Scientist: The target is a protein adenylyltransferase from Methanomicrobiales: MVSIAVTTIIRKGRGGEDLRRLEEHLTILRESFGVRRIGIFGSVARGEETPASDIDILVEFARGRATFQNFMSLIAYLEDLFGRKVDVVTTGGIDPYLRPYTLREVIWCEA
The starting antibody Fv, numbered sequentially along each chain, is: VH: QVQLQESGPGLVAPSQSLSITCTVSGFSLSNYSMNWVRQPPGKGLEWLGMITRSGNTLYNSALKSRLSISKDNSKSQVFLKMNSLHTDDTARYYCARFSPHSGAYWGQGTTLTVSS VL: DIVLTQSPASLSASVGETVTITCRASGNIGILLAWYQQKQGKSPQLLVYSKSKLADGVPSRFSGSGSGTQYSLKINSLQPEDFGSYYCQHRGYLPTTFGGGTKLEIK

The predicted pose of the binder on its target:
Amino acid sequence: MVSIAVTTIIRKGRGGEDLRRLEEHLTILRESFGVRRIGIFGSVARGEETPASDIDILVEFARGRATFQNFMSLIAYLEDLFGRKVDVVTTGGIDPYLRPYTLREVIWCEA
Amino acid sequence: QVQLQESGPGLVAPSQSLSITCTVSGFSLSNYSMNWVRQPPGKGLEWLGMITRSGNTLYNSALKSRLSISKDNSKSQVFLKMNSLHTDDTARYYCARFSPHSGAYWGQGTTLTVSS
Amino acid sequence: DIVLTQSPASLSASVGETVTITCRASGNIGILLAWYQQKQGKSPQLLVYSKSKLADGVPSRFSGSGSGTQYSLKINSLQPEDFGSYYCQHRGYLPTTFGGGTKLEIK
Repeated sequence: MVSIAVTTIIRKGRGGEDLRRLEEHLTILRESFGVRRIGIFGSVARGEETPASDIDILVEFARGRATFQNFMSLIAYLEDLFGRKVDVVTTGGIDPYLRPYTLREVIWCEA
Repeated sequence: QVQLQESGPGLVAPSQSLSITCTVSGFSLSNYSMNWVRQPPGKGLEWLGMITRSGNTLYNSALKSRLSISKDNSKSQVFLKMNSLHTDDTARYYCARFSPHSGAYWGQGTTLTVSS
Repeated sequence: DIVLTQSPASLSASVGETVTITCRASGNIGILLAWYQQKQGKSPQLLVYSKSKLADGVPSRFSGSGSGTQYSLKINSLQPEDFGSYYCQHRGYLPTTFGGGTKLEIK
């Protein structure tokens, strides 16, 4: 219940614009890049973003799609989309010490 | 007005190195990815590689060991270097700005001939 | 790498005819397909991107479509200025690749 109100506030702020743009591209992300789930975390998800902030992306690839080539392709695509530097982390690649915090703060794009 | 113009050496001997410069205007290289594409005489188009707006590079895997792409945002220039040239590298070389979901802009291209 | 198989390799048609050029992708690229026209001695000129969106200034007699991994460029009421070479390109999953081309000649 409490987390619903916080999520709504974040979706309306500056980070919400980034999330909405990502959601507009979900069909392409799924079909071309094999993305199963994608979301924003870090300063953007906390509402602390500045115009110069990197966008932290958490992604889960479909089976067999977590390749170096696909990963670098996704980074290039998202940097063009956002016009900013994008840091992409896979769900399996989260720093173990940060994993609980990252998973609590991530805002997943809705299907 | 977006413009791209390639300049290069024209004629180079085998085993030497190629250096081509793409000079752009009408946009900032800090905001767009840039691509290199070549076309051998009478043949199709071959993507060589790209440099992202943040400076990351990706290359055609068949040519990766011989290619280097870099840029200077302040000079509005993108650079293609290719080592160990073969006669098969004879082609027209283009720089291009395109992204997955937008239009495309191409330079006029510059011809490289690799011959003794 | 995604291979784009373009057909036919060459095509002859008369002014006023309707022609269709096809491009088949070896993997799923969704809508991320573009079509170019190239006149001899010139750089490629964008016709269609995102499968079916016309580039600015392109006549409406050109249209793009696709289903699954099969894509088509259709030219209605062929004009003399439409002869040249045509290439498909995919733009999503890197490396971006091009079809082998179709040379369109006017009878």

Colleague: All the structures and binding effects here are computed, and none is measured.

Scientist: What comes of H to M at VH position 101, with G to H at VL position 30?

Colleague: That variant ranks higher and becomes the current lead. VH H101 lay against target Y77 and L81. Flexible methionine keeps those, reaches H25 and D80, and hydrogen-bonds to D80 through its backbone. VL H30, replacing a glycine without steady contact, meets target I28 and hydrogen-bonds to E31 and S32, while VL N28 leaves E31. Either swap could explain the gain.

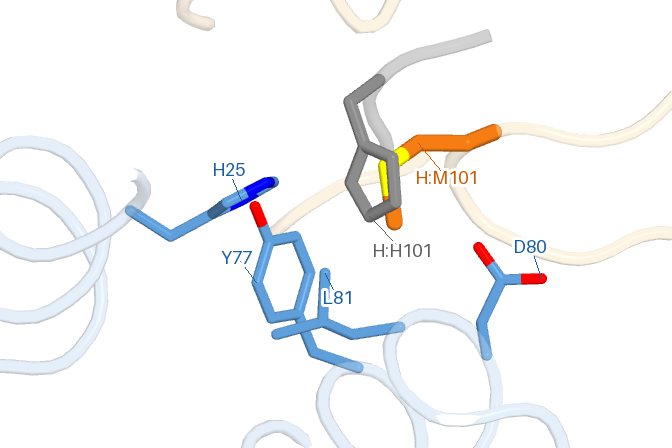
VH H101M beside target H25, Y77, D80 and L81, with the old side chain gray, the new orange and target residues blue. Dashes in these pictures mark polar contacts in a single prediction; some don't hold up in repeat predictions, and the text doesn't count them.

Scientist: What about three VL swaps: L to M at position 32, G to D at 92 and L to A at 94?

Colleague: They rank far lower, with no reliable pose. In the lead, VL L32 and G92 only graze target Y77 and F33, while L94 rests on S73 and bonds to it through the backbone. Alanine may lose that packing, or aspartate may sit poorly beside an aromatic ring.

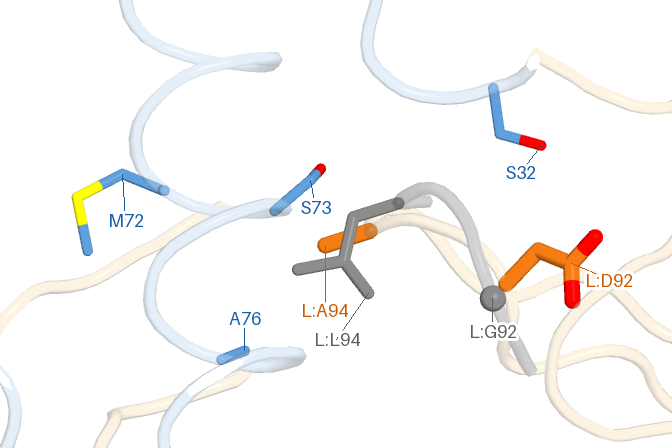
VL L94A and G92D overlaid on the earlier pose, near target S32, M72, S73 and A76.

Scientist: And in VH, N to R at position 56 with S to T at 99?

Colleague: The ranking is essentially unchanged, so the lead stays. Arginine keeps asparagine's contact with target M72, adds I75 and forms a salt bridge with D87. Threonine still touches target D80 but lacks serine's hydrogen bond, and VL H30 loses its bond to E31. Gains and losses may cancel.

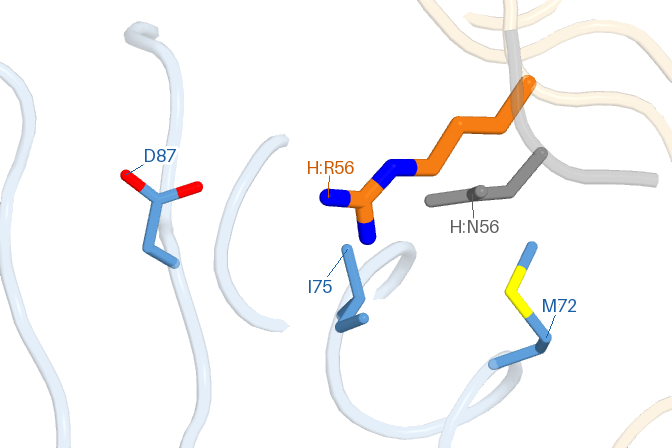
VH N56R with target M72, I75 and D87.

Scientist: Suppose it's S to Q at VH position 102 and L to P at VL position 32?

Colleague: That is predicted to impair binding. Glutamine settles against target D80, which serine only brushed, but proline gives up leucine's slight contact with Y77. VL I31 gains target F33, while VL H30 loses its bond to S32. Proline's rigid backbone may reshape CDR-L1.

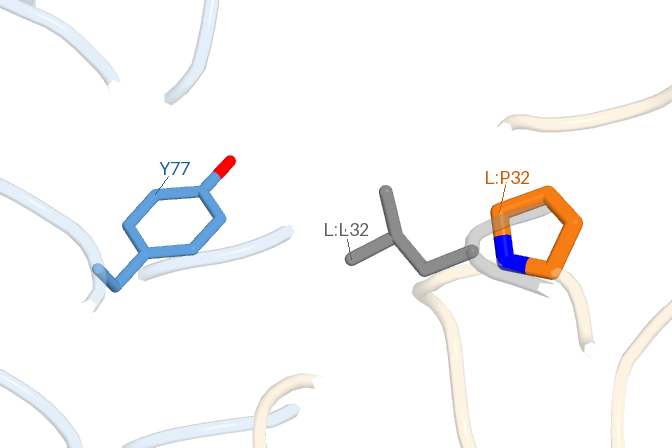
VL L32P near target Y77.

Scientist: How do S to H at position 99 and M to K at 101 fare in VH?

Colleague: Much lower in rank, without a dependable pose. In the lead, VH S99 hydrogen-bonds to target D80, and histidine may crowd that spot. Lysine would put a charge where methionine lies against the largely nonpolar target Y77 and L81.

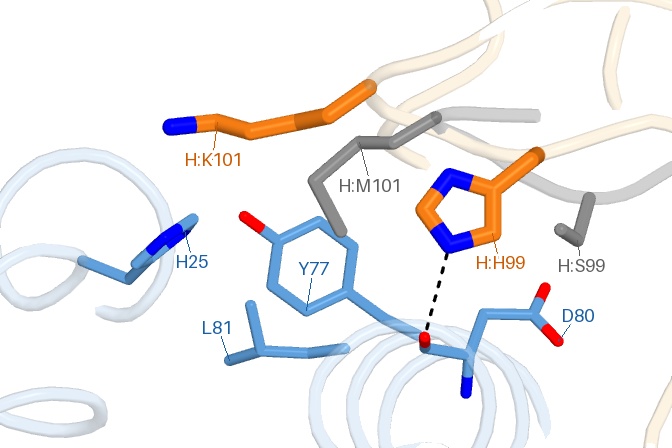
VH M101K and S99H with target H25, Y77, D80 and L81.

Scientist: What about S to Y at VH position 99 with L to G at VL position 32?

Colleague: Predicted binding suffers badly, and the placement is uncertain. A ring may again be too bulky where serine meets target D80. Glycine also removes the side chain near target Y77 and could loosen CDR-L1.

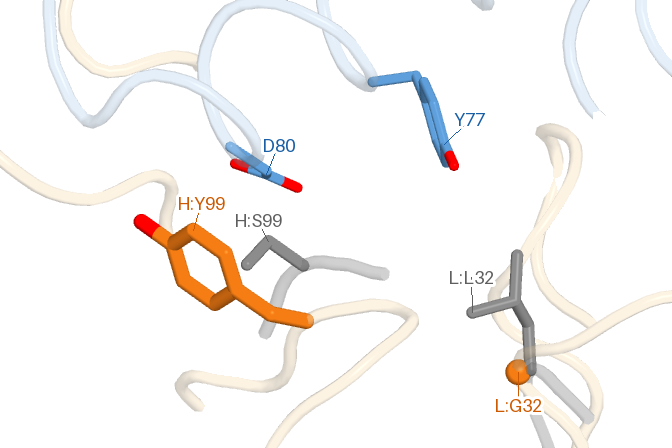
VH S99Y and VL L32G with target Y77 and D80.

Scientist: Take M to K at VH position 101, plus H to R at VL position 30 and Y to R at VL 93.

Colleague: This ranks far below the lead, with no trustworthy pose. Positive charges replace VH M101 by target Y77 and L81, VL H30 by I28, E31 and S32, and VL Y93 by F33 and N70. Despite the acids nearby, these partly nonpolar surfaces may not repay the cost of burying charge.

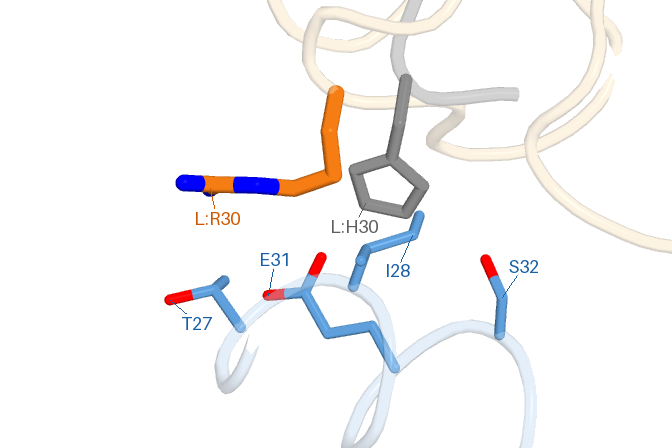
VL H30R with target T27, I28, E31 and S32.

Scientist: And T to M at VH position 52 with Y to L at VL position 93?

Colleague: The pair is predicted to improve binding and becomes the current lead. Threonine hardly reached target M72, whereas methionine spreads across M72, I75 and A76, a hydrophobic patch on a helix. Leucine keeps tyrosine's contact with target F33 but drops N70. Methionine's added packing is a plausible cause, though neither swap appears alone.

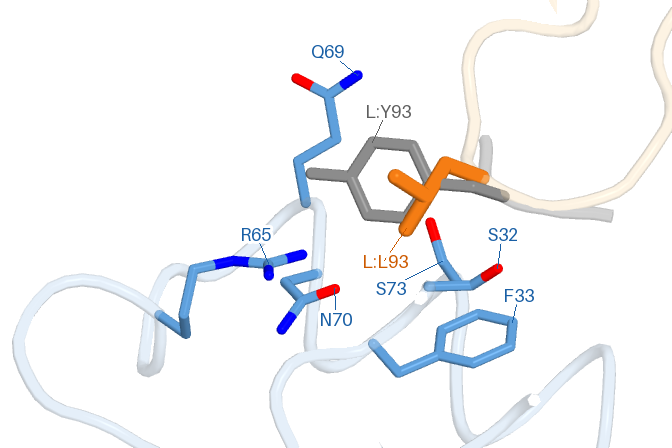
VL Y93L with target S32, F33, R65, Q69, N70 and S73.

Scientist: What happens with P to S at position 100 and S to P at 102 in VH?

Colleague: The variant falls far in rank and has no convincing pose. In the lead, VH P100 sits against target Y77 and D80, while S102 skims D80. Moving the proline removes that ring contact and probably changes the shape of CDR-H3.

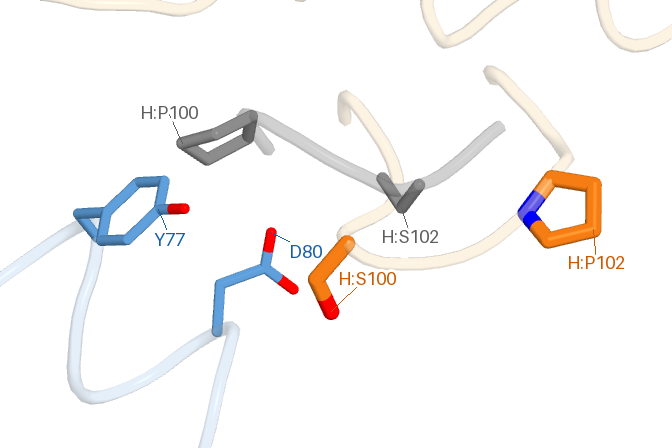
VH P100S and S102P overlaid on the earlier pose, beside target Y77 and D80.

Scientist: Also in VH, how about M to K at position 52, N to K at 56 and S to Y at 102?

Colleague: They are predicted to impair binding sharply, leaving the pose unresolved. VH M52 and N56 both touch target M72, so the lysines would bring charge to the hydrophobic patch. Tyrosine also adds bulk near target D80, where serine made little contact.

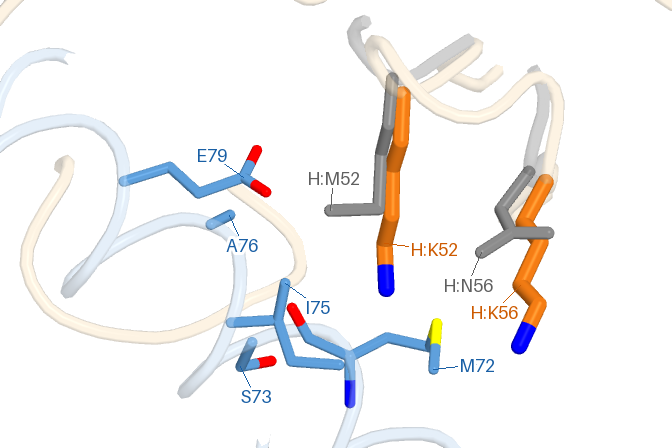
VH M52K and N56K overlaid on the earlier pose, near target M72, S73, I75, A76 and E79.

Scientist: What of R to I at VH position 53, with H to N at VL position 30 and K to A at VL 51?

Colleague: That ranks far higher, and all three swaps carry forward as the current lead. Arginine lay against target E79 and R84. Isoleucine keeps both, packs against G83 and bonds to E79 through its backbone. Removing a positive charge beside R84 may let the loop settle. VH N31 gains a bond to the target G83 backbone, VH S54 a backbone bond to E79, and VH M50 a contact with A76.

Meanwhile, VH M101 leaves target Y77 and D80, and VL N30 retains only histidine's bond to target S32. VL position 51 has no steady contact either way. The credit can't be divided among the swaps.

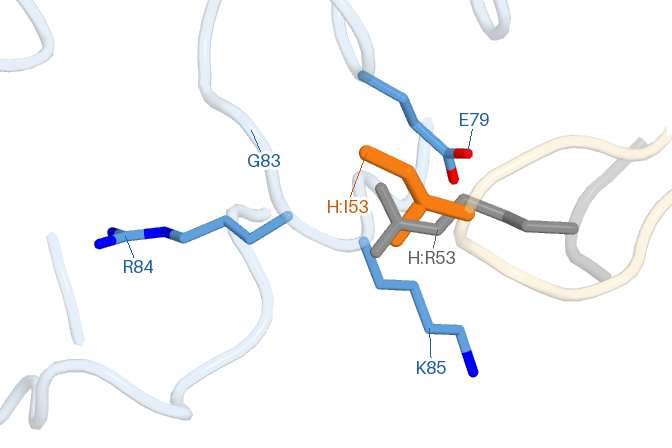
VH R53I with target E79, G83, R84 and K85.

Scientist: Then S to D at position 54 and S to N at 99, both in VH?

Colleague: The rank drops steeply. VH S54 bonded to target E79 through side chain and backbone, and touched K85. Aspartate holds neither, plausibly because E79 repels it. VH N31, M50 and I53 lose their recently gained interactions too. VH N99 still touches target D80, and VL L32 gains Y77.

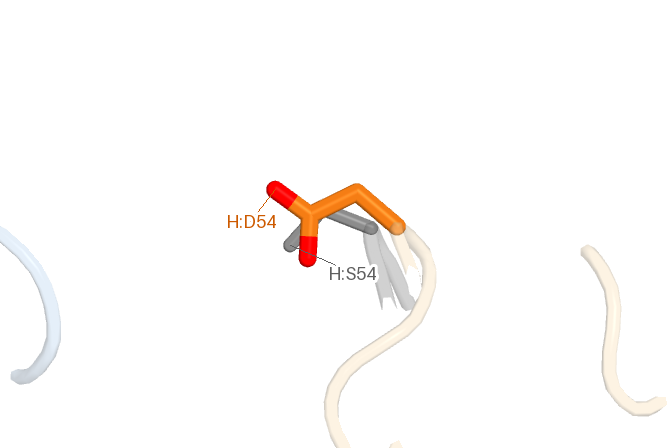
VH S54D, with the earlier binder overlaid on the new pose and no target residue close enough to draw.

Scientist: Consider N to S at VH position 31, M to R at VH 52 and G to D at VL position 92.

Colleague: These rank much lower and yield no credible pose. Shorter serine may miss asparagine's bond to the target G83 backbone. Arginine puts charge where methionine covered target M72 and A76, and aspartate again replaces the glycine near F33. Any could be responsible.

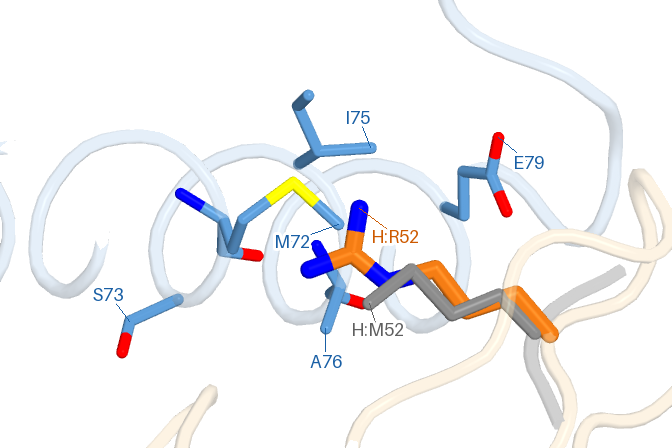
VH M52R overlaid on the earlier pose, near target M72, S73, I75, A76 and E79.

Scientist: How about S to F at VH position 54, with N to E at VL position 28 and L to I at VL 32?

Colleague: Binding is predicted to be greatly impaired. Phenylalanine touches target E79 and K85 but loses serine's hydrogen bonds, and the same VH N31, M50 and I53 interactions disappear. VL E28 sets a negative charge near target E31, which asparagine merely grazed. VL I32 meets target I28 just as leucine did.

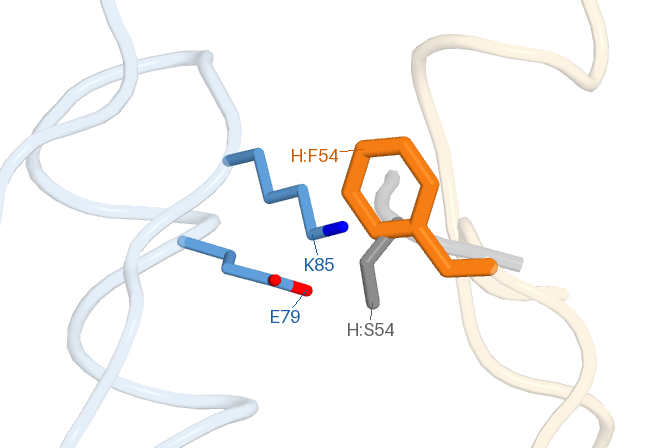
VH S54F with target E79 and K85.

Scientist: And S to Y at VH position 30 with L to A at VL position 93?

Colleague: It ranks about level, so the lead stands. Tyrosine, like serine, scarcely reaches target G83. Alanine loses leucine's contact with target S32 but keeps F33, suggesting that a small nonpolar side chain can suffice there.

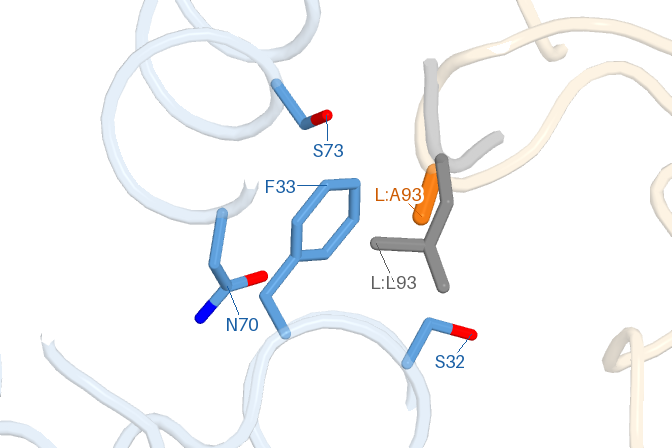
VL L93A with target S32, F33, N70 and S73.

Scientist: What about S to D at VH position 99 and L to Q at VL position 93?

Colleague: That variant ranks lower. Aspartate loses serine's contact with target D80, as might be expected of like charges. Glutamine stays against target S32 and bonds to its backbone, but gives up F33. That bond and another from the VH S33 backbone to target D80 apparently don't compensate.

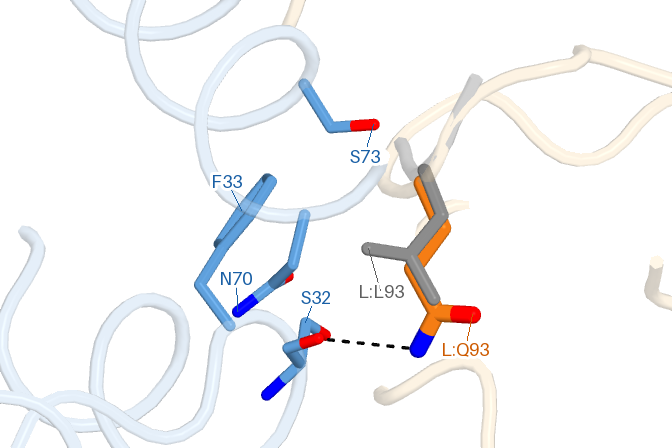
VL L93Q with target S32, F33, N70 and S73.

Scientist: Which design is best overall?

Colleague: The one carrying VH M52, I53 and M101 with VL N30, A51 and L93. It ranks far above the start, with a confidently predicted interface: VH: QVQLQESGPGLVAPSQSLSITCTVSGFSLSNYSMNWVRQPPGKGLEWLGMIMISGNTLYNSALKSRLSISKDNSKSQVFLKMNSLHTDDTARYYCARFSPMSGAYWGQGTTLTVSS VL: DIVLTQSPASLSASVGETVTITCRASGNINILLAWYQQKQGKSPQLLVYSASKLADGVPSRFSGSGSGTQYSLKINSLQPEDFGSYYCQHRGLLPTTFGGGTKLEIK

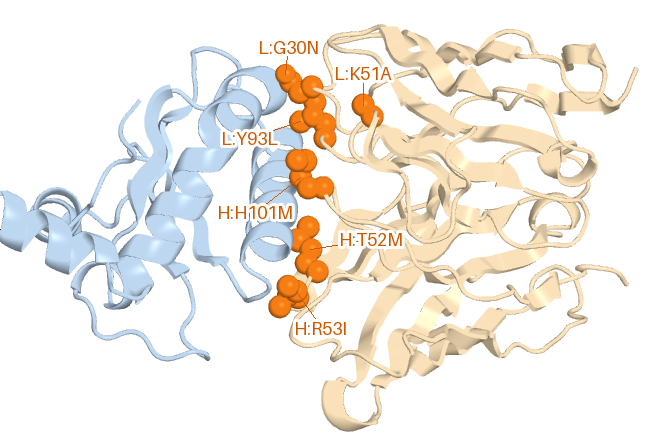
The final complex, with the target pale blue, the binder pale orange and side chains changed from the start as orange spheres.

Scientist: So what does this target want from a binder?

Colleague: The predictions favor nonpolar packing framed by neutral hydrogen bonding. In VH, that means M50 and M52 over the target's M72 and A76 patch, I53 beside R84, and P100 against Y77. Small polar VH residues suit the rest: S54 at target E79, N31 at the G83 backbone, and S33 and S99 at D80. In VL, they favor L32 on target I28, N30 bonding to S32, a nonpolar position 93 on F33, and L94 at Q69 and S73.

They disfavor acids facing target E31, E79 or D80, positive charge at VH 52 or 101, rings at VH 54 or 99, aspartate at VL 92, and moving the CDR-H3 proline. Every variant combines swaps, so each single-position preference remains an inference.